Scientist: The target is hemerythrin from Chromatiaceae.

Target sequence: MPLLQWSDNLSVRIDSIDAEHKKLIAMINALHDAMRQQRSKAVQQRVINGLVSYTRIHFVNEERFFDQHGYPNAPAHKQEHAKFIFKVKAFQDDFERGKLTLSLDIMNFLSDWLNDHIKGSDQRYSDYLAAKGVISPGSCSESA

Starting minibinder: MSKMEILDKKLEKAFDQMEKMDEKMHKEFAKAEKKGDKKKMKKLIKMMKINNKEFAKRLKRLMKAFREAKKQ

Predicted starting complex, target first:
């Protein structure tokens, strides 16, 4: 059973961003599966590295989008991104050095953070765009 | 090589390929943005969306194969 499941209430009404979120969810679930199936440290490390790397790219894409549309709460949103990146980088480094192993607590933190961030901060951003007439339900605002 | 070892290598390869493609498209997007090439930016966003969806599907299938192999 996947740790985090996509549902339509996670949609931010931007198809490209929804696709990025679905990819992050898939990576979190893959890491959870690798932990439960006791895959090697090398395999777990590869998934952790990919998750951290893509999270950084995903946040850059979102922040570029905030700036492009003049989102007033972009600074607070970017601060949430920076705090999460700092924490997952610390986890990545500690795991690489053997100072910690993957656990349900770590997996729940990742899952809960992403779910809460999408439902909270990302929804506030999409609400802002909807109020400006930039997006509509089920479409990509980037002219995708 | 055991079934699990084959799947482990497929997983590592999938992530290697995804990361390489993601970094390439990220760099190309940054270049297009610096030049103000909005047409290229739009094209890259569409390509990224397709690649992200395809990777998510590939990853789901691979993890399903891990679970099925573990049951045996």
């Amino acid at each position: 059973m996947p740790l985090l499941q996509w549902s339509d209430n996670l949609s931010v009404r931007i198809d490209s961003i929804d696709a990025e979120h679905k990819k992050l969810i898939a990576m979190i679930n893959a890491l959870h599966d690798a932990m439960r199936q006791q895959r090697s440290k090398a395999v777990q490390q590869r998934v952790i590295n990919g998750l951290v790397s893509y999270t950084r790219i995903h946040f850059v894409n979102e922040e570029r989008f905030f700036d492009q549309h003049g989102y007033p709460n972009a600074p607070a949103h970017k601060q949430e991104h920076a705090k999460f990146i700092f924490k997952v980088k610390a986890f990545q480094d500690d795991f690489e050095r053997g100072k910690l192993t993957l656990s349900l607590d770590i997996m729940n933190f990742l899952s809960d953070w992403l779910n809460d961030h999408i439902k909270g901060s990302d929804q506030r951003y999409s609400d802002y765009l909807a109020a400006k007439g930039v997006i509509s339900p089920g479409s990509c605002s980037e002219s995708a | 090589m055991s079934k699990m070892e084959i799947l482990d290598k497929k997983l590592e390869k999938a992530f290697d390929q995804m990361e390489k493609m993601d970094e390439k498209m990220h760099k190309e997007f940054a270049k297009a943005e610096k030049k103000g090439d909005k047409k290229k930016m739009k094209k890259l966003i569409k390509m990224m969306k397709i690649n992200n969806k395809e990777f998510a599907k590939r990853l789901k299938r691979l993890m399903k194969a891990f679970r099925e192999a573990k049951k045996q």

All structures and binding effects here are computed predictions, not laboratory measurements.

The first variant makes K46Q and A56F in the binder. K46 has no stable partner, and A56 grazes target K22, K23 and A26. What happens?

Colleague: It ranks far worse, so the starting design remains the parent sequence. Q46 stays unengaged. F56 presses against all three target residues, but contacts with target A19 and V60 disappear, suggesting that the ring is too bulky for the helices to settle.

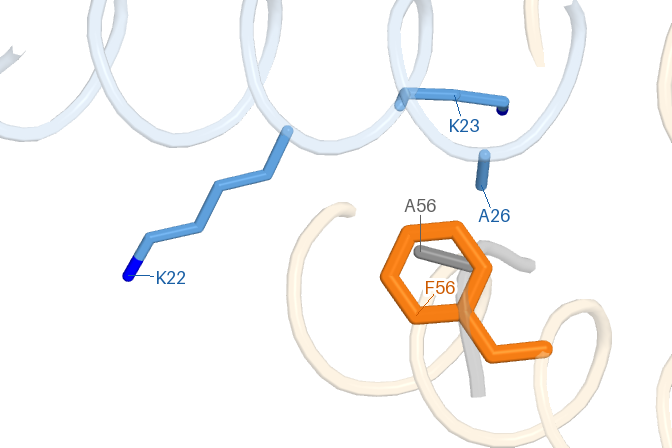
A56F beside target K22, K23 and A26, with the old side chain gray, the new one orange and target residues blue. These views use one predicted model apiece and draw its polar contacts as dashes; the description keeps to bonds found in a majority of the models.

Scientist: What about H26I with A56V? Binder H26 rests against target V60, and A56 has only those light contacts.

Colleague: This pair is expected to enhance affinity and becomes the parent sequence. I26 meets target I57, while V56 fits against target K23 and A26. Both plausibly add nonpolar contact without crowding, though neither can be credited alone.

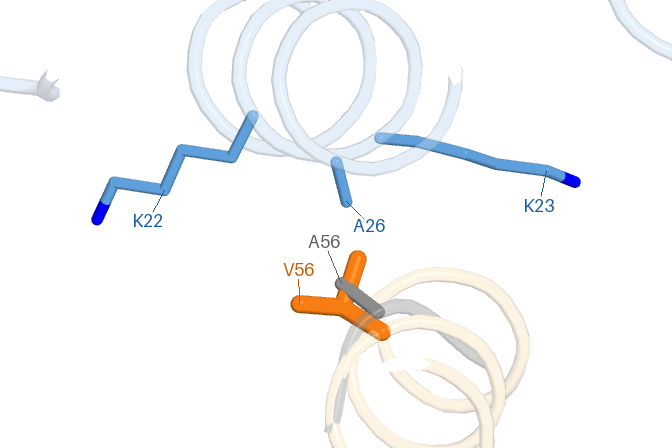
A56V beside target K22, K23 and A26.

Scientist: Next come D22R and N52W. Binder D22 forms a salt bridge with target K23, and binder N52 hydrogen-bonds to target K23 and Y54.

Colleague: They are predicted to be severely damaging. The binder cannot be placed reliably, so its new contacts are unknown. A positive charge and a large ring near that lysine probably disrupt the polar network.

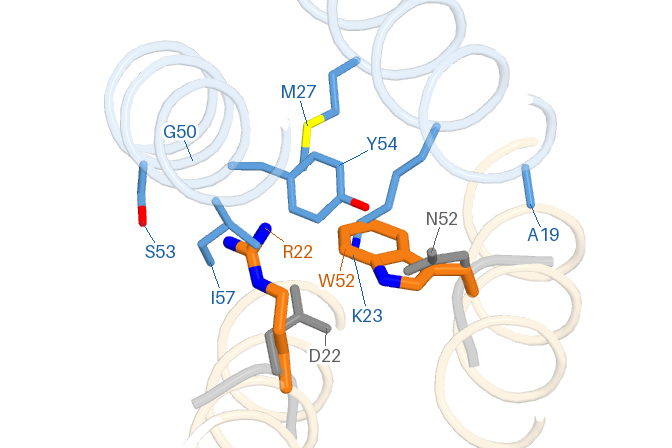
N52W and D22R laid onto the parent pose, with target A19, K23, M27, Y54 and I57.

Scientist: And D22S with L59M? D22 pairs with target K23, while L59 lies against target A26, M27 and A30.

Colleague: That variant ranks far worse, with no dependable binding arrangement. Serine cannot supply the negative charge, which may explain it, but the methionine could also contribute.

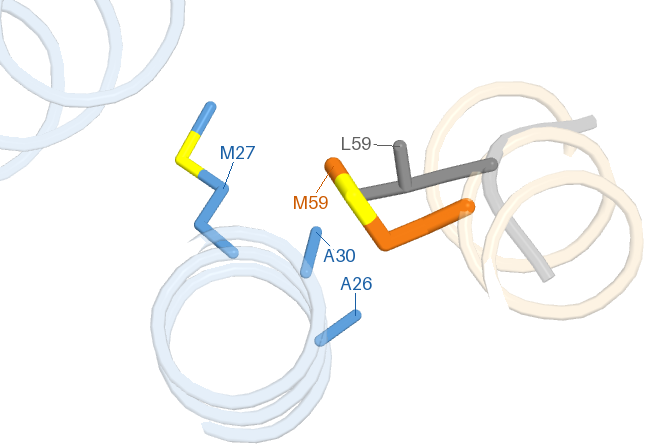
L59M laid onto the parent pose, near target A26, M27 and A30.

Scientist: Binder E19 and R67 form salt bridges with target R46 and D33, respectively. How do E19L and R67Q fare?

Colleague: They are expected to reduce affinity sharply. L19 reaches target S53 and Y54, Q67 holds no lasting contact, and binder F15 loses its backbone hydrogen bond to target R46. The new packing apparently cannot replace the charge pairs.

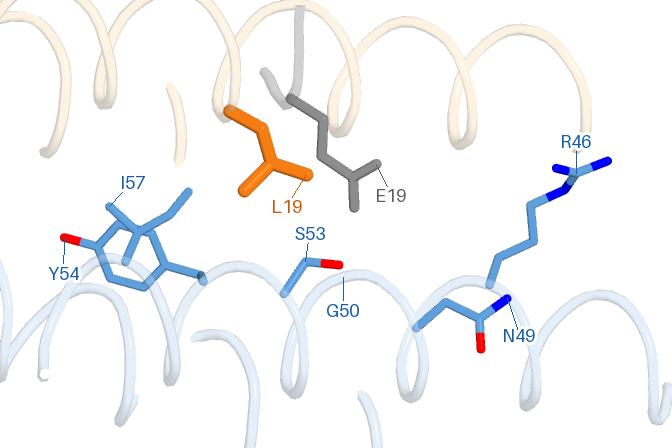
E19L among target R46, N49, G50, S53, Y54 and I57.

Scientist: Consider D8E and I45L. D8 pairs with target R39 and touches target V43, while I45 just brushes target S16.

Colleague: These are predicted to be tolerated, without gain, so the parent sequence stays. E8 keeps target V43 but trades the salt bridge for a hydrogen bond to target S40, and L45 remains peripheral. Gains and losses elsewhere, including a new bridge from binder E23 to target R56, may cancel out.

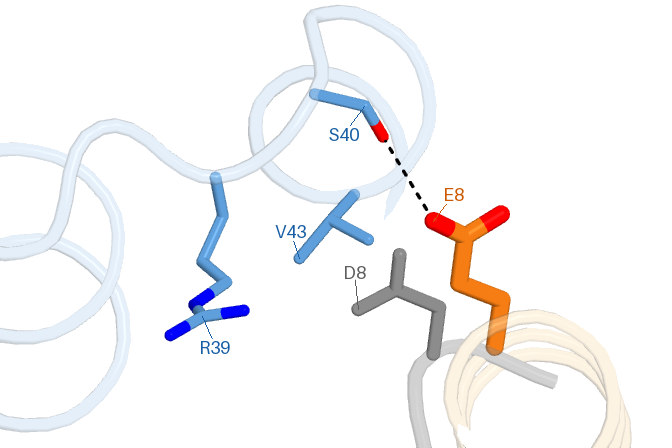
D8E near target R39, S40 and V43.

Scientist: What of K49R and K70E? K49 lies against target D15 and S16, and K70 against target Q37.

Colleague: The ranking is essentially unchanged, and neither is kept. Both new residues retain the same partners. Arginine preserves the positive charge, and the neutral target Q37 probably has little preference between charges.

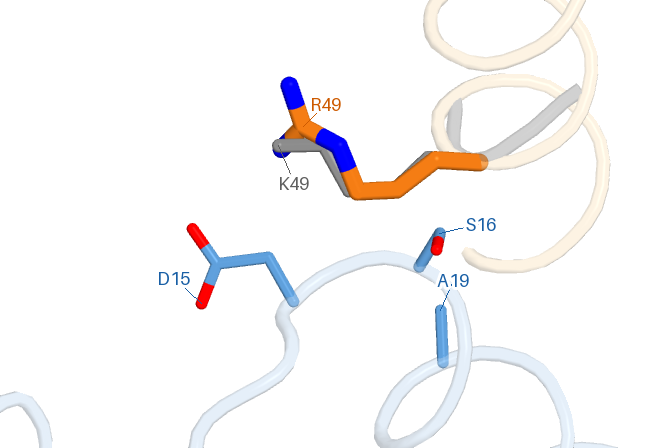
K49R beside target D15, S16 and A19.

Scientist: Suppose the mutations are L11I and V56A. L11 skims target V43 and V47, and V56 sits against target K23 and A26.

Colleague: Then the variant ranks worse. I11 makes the same faint contacts, whereas A56 only grazes the patch that valine covered. That lost packing is the likelier cause, suggesting that position 56 suits something between alanine and phenylalanine in size.

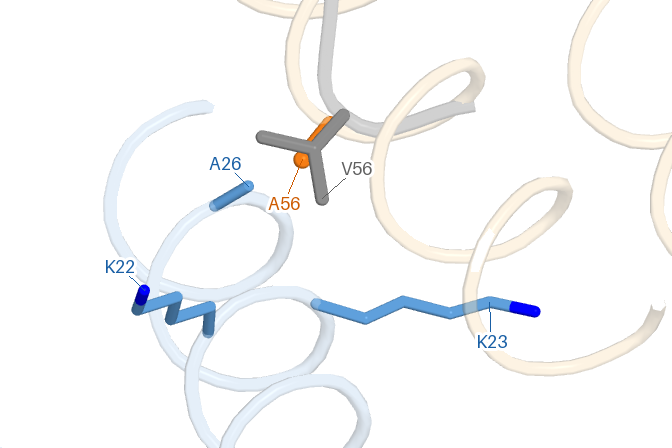
V56A beside target K22, K23 and A26.

Scientist: How about D22A and K70D, at the positions that meet target K23 and Q37?

Colleague: A large reduction in affinity is expected. The binder shifts, with A22 lightly touching target S53 and I57 and D70 pairing with target R39. Binder M4 and D8 both lose that arginine. Removing the anchor to target K23 and offering target R39 a rival partner could each encourage the shift.

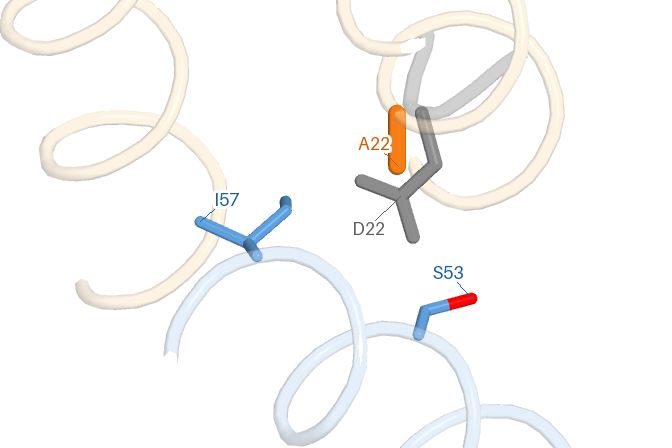
D22A near target S53 and I57, with the old binder laid onto the new pose.

Scientist: Now take E12V and E33W. E12 leans on target R46, and E33 has marginal contact with target R64.

Colleague: This ranks about level with the parent sequence and is not adopted. V12 still meets target R46, and W33 lies against target R64 and Q68, but binder I26 loses target I57. The added surface may simply offset that loss.

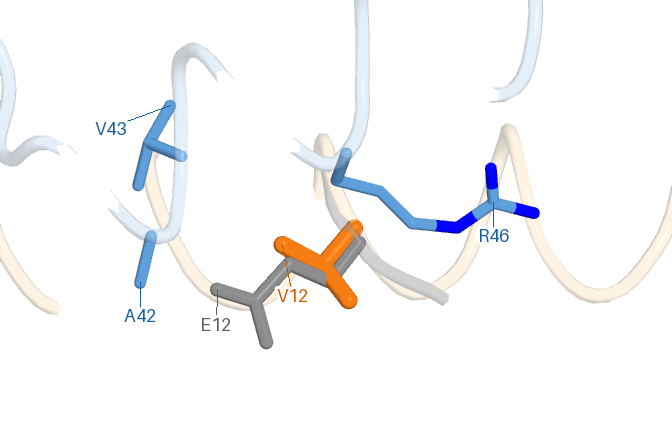
E12V beside target A42, V43 and R46.

Scientist: What do F15L and D22E do? F15 contacts target M27, R46, V47 and G50, with a backbone hydrogen bond to that arginine. D22 bridges to target K23.

Colleague: Together they are predicted to be damaging. E22 keeps the bridge and touches target Y54 and I57. L15 loses target M27, G50 and the hydrogen bond, so leucine probably underfills the site, although the longer acid may carry its own cost.

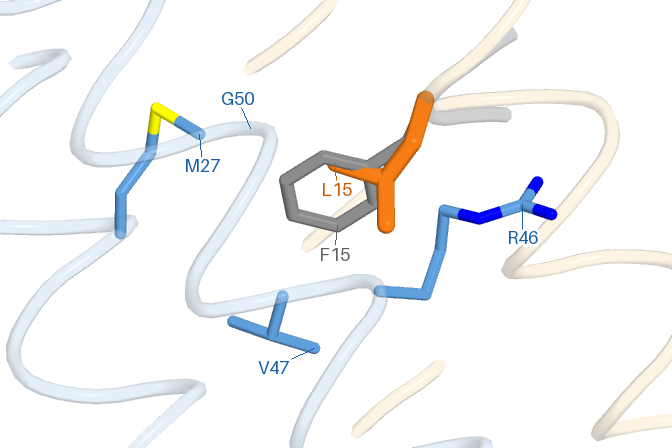
F15L among target M27, R46, V47 and G50.

Scientist: And F29W with N52V? F29 rests on target R64, and N52 has its hydrogen bonds to target K23 and Y54.

Colleague: The pair ranks far worse. W29 finds no consistent partner, and V52 contacts target A19 instead. Valine's side chain cannot hydrogen-bond, a likely penalty alongside the lost contact at position 29.

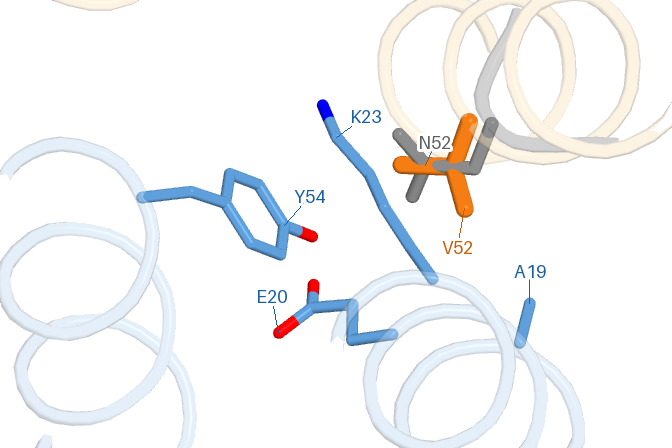
N52V near target A19, E20, K23 and Y54.

Scientist: Another variant combines M4E and E33W. M4 touches target R39, while E33 skims target R64.

Colleague: Expected affinity hardly changes, so the parent sequence stands. E4 forms a salt bridge with target R39, W33 meets target Q68, and contacts with target R56 and V60 appear elsewhere. The contacts do not explain why nothing is gained.

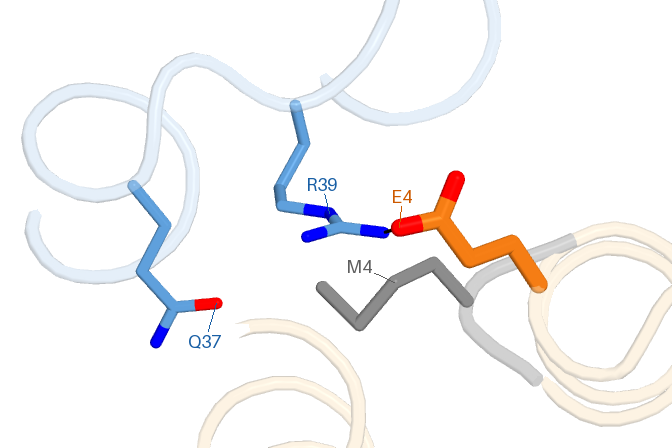
M4E beside target Q37 and R39.

Scientist: What about L11I with K70T? L11 has faint contact with target V43 and V47, and K70 rests against target Q37.

Colleague: They are predicted to be tolerated but are not carried forward. I11 behaves like leucine, and T70 only brushes target Q37. This strengthens the inference that V56A caused the earlier decline when paired with L11I.

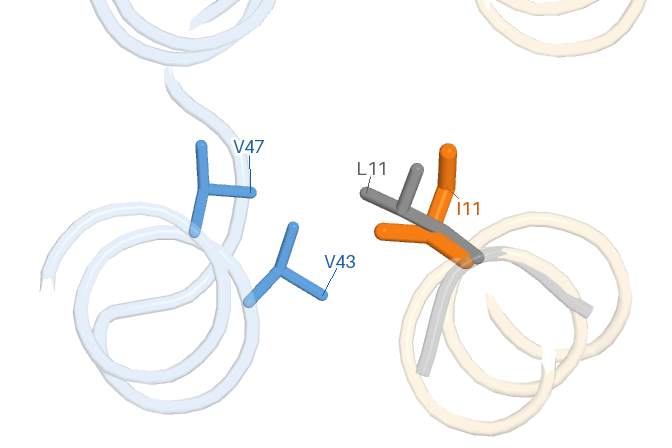
L11I beside target V43 and V47.

Scientist: Then there are D8W and F29D. D8 engages target R39 and V43, and F29 lies along target R64.

Colleague: The prediction is that they are highly damaging, and no trustworthy pose emerges. Tryptophan removes a charge partner while aspartate removes an aromatic surface, so either or both could be responsible.

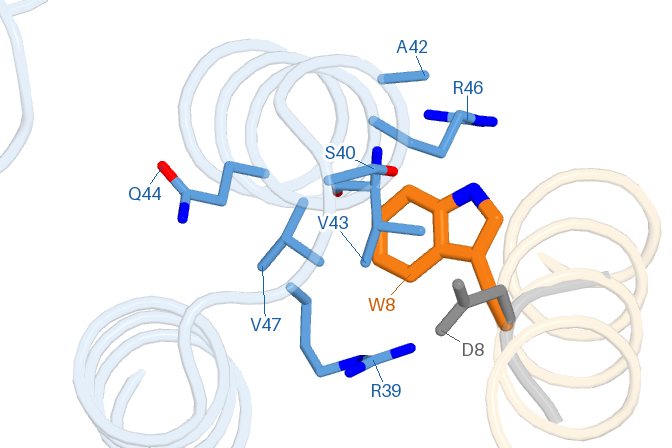
D8W laid onto the parent pose, near target R39, S40, V43 and R46.

Scientist: How do F15W and I26F compare? F15 occupies the site formed by target M27, R46, V47 and G50, and I26 meets target I57.

Colleague: They rank worse than the parent sequence. W15 keeps those neighbors, and F26 reaches target I57 and V60. However, binder E19 loses its bridge to target R46, and binder F55 and L59 lose target M27. The larger rings may wedge other parts of the interface apart.

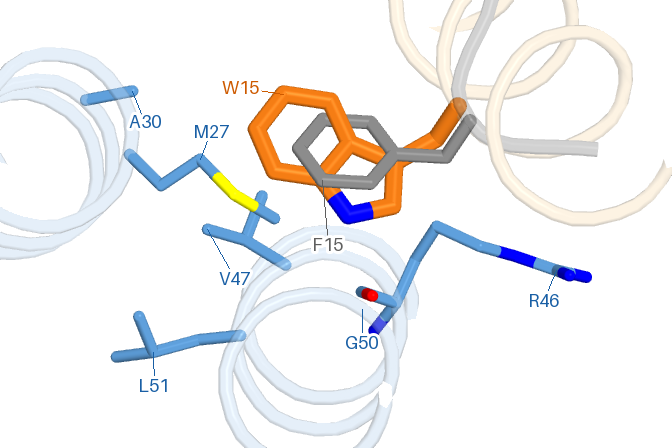
F15W among target M27, A30, R46, V47, G50 and L51.

Scientist: What happens with M63T and K70S? M63 contacts target A30 and D33, and K70 contacts target Q37.

Colleague: They are predicted to be neutral, and neither is retained. T63 keeps only target A30, and S70 scarcely reaches target Q37. The trimmed contacts seem to contribute little.

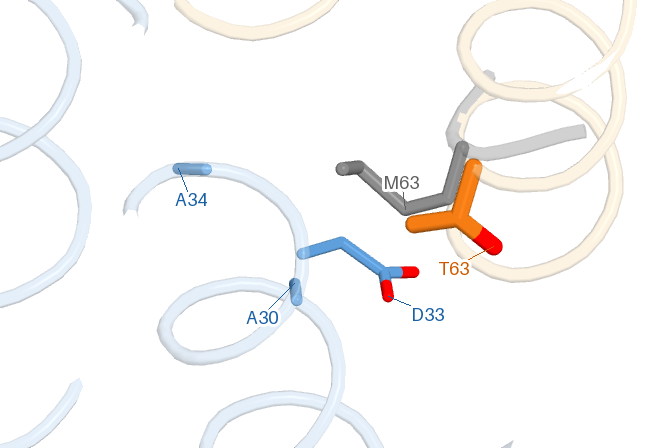
M63T beside target A30, D33 and A34.

Scientist: And N52G with R67A? N52 hydrogen-bonds to target K23 and Y54, while R67 pairs with target D33.

Colleague: This is expected to reduce affinity greatly. G52 and A67 make only glancing contact with target K23 and Q37, respectively. Binder F15 and D16 also lose target R46, although binder E12 gains a bridge to it. The rearranged contacts probably cannot compensate for the missing polar anchors.

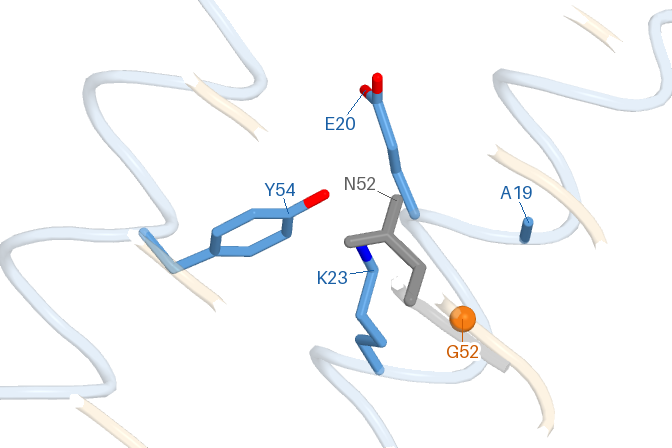
N52G near target A19, E20, K23 and Y54.

Scientist: What about F66T and K70L? F66 lies against target R39, and K70 against target Q37.

Colleague: The combination is predicted to be advantageous and becomes the parent sequence. T66 only brushes target Q37 and R39, while L70 sits against that glutamine. Binder I26 gains target V60, binder M63 trades target D33 for N29, and binder M4 loses target R39. Less bulk at 66 and a nonpolar residue at 70 may let the helices settle differently, but their effects are not separated.

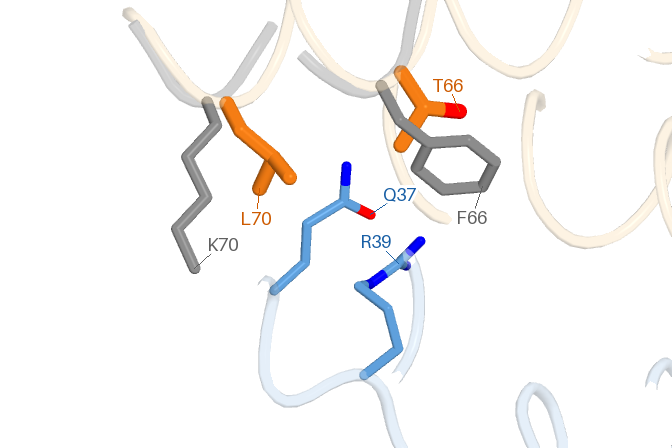
F66T and K70L beside target Q37 and R39.

Scientist: Which design is best overall?

Colleague: That one, carrying H26I, A56V, F66T and K70L. It ranks far better than the start, and its interface is predicted with confidence.

Final sequence: MSKMEILDKKLEKAFDQMEKMDEKMIKEFAKAEKKGDKKKMKKLIKMMKINNKEFVKRLKRLMKATREALKQ

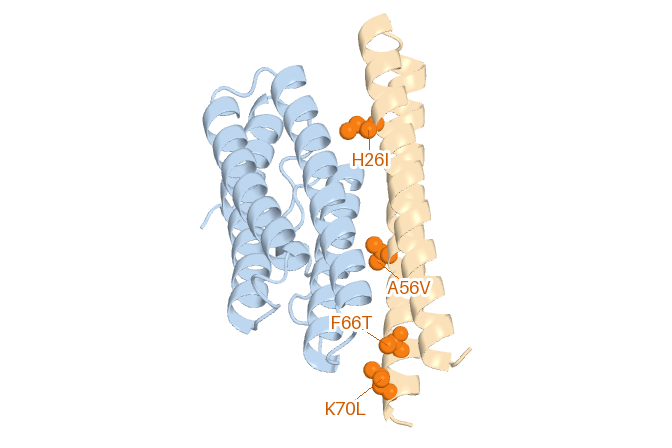
The final complex, with the target pale blue, the binder pale orange and side chains changed from the start as orange spheres.

Scientist: So what does this target want from a binder?

Colleague: The predictions favor a polar center, with binder D22 and N52 engaging target K23 and Y54. Every variant changing either ranks worse, though always with a second mutation present. They also favor keeping binder E19 opposite target R46 and binder R67 opposite target D33.

Around these, they favor nonpolar side chains of suitable size. Binder F15, F55 and L59 gather around target M27, binder I26 covers target I57 and V60, binder V56 meets target K23 and A26, and binder F29 lies along target R64. Near target Q37 and R39, the preferred binder pair is T66 with L70.

Binder positions 4, 11, 12, 33, 45, 49 and 63 accept the mutations tried without predicted benefit. The changes to avoid are stripping the polar anchors, shrinking F15 or V56, replacing F29, and introducing larger rings at 15, 26 or 56, even where they add local contacts.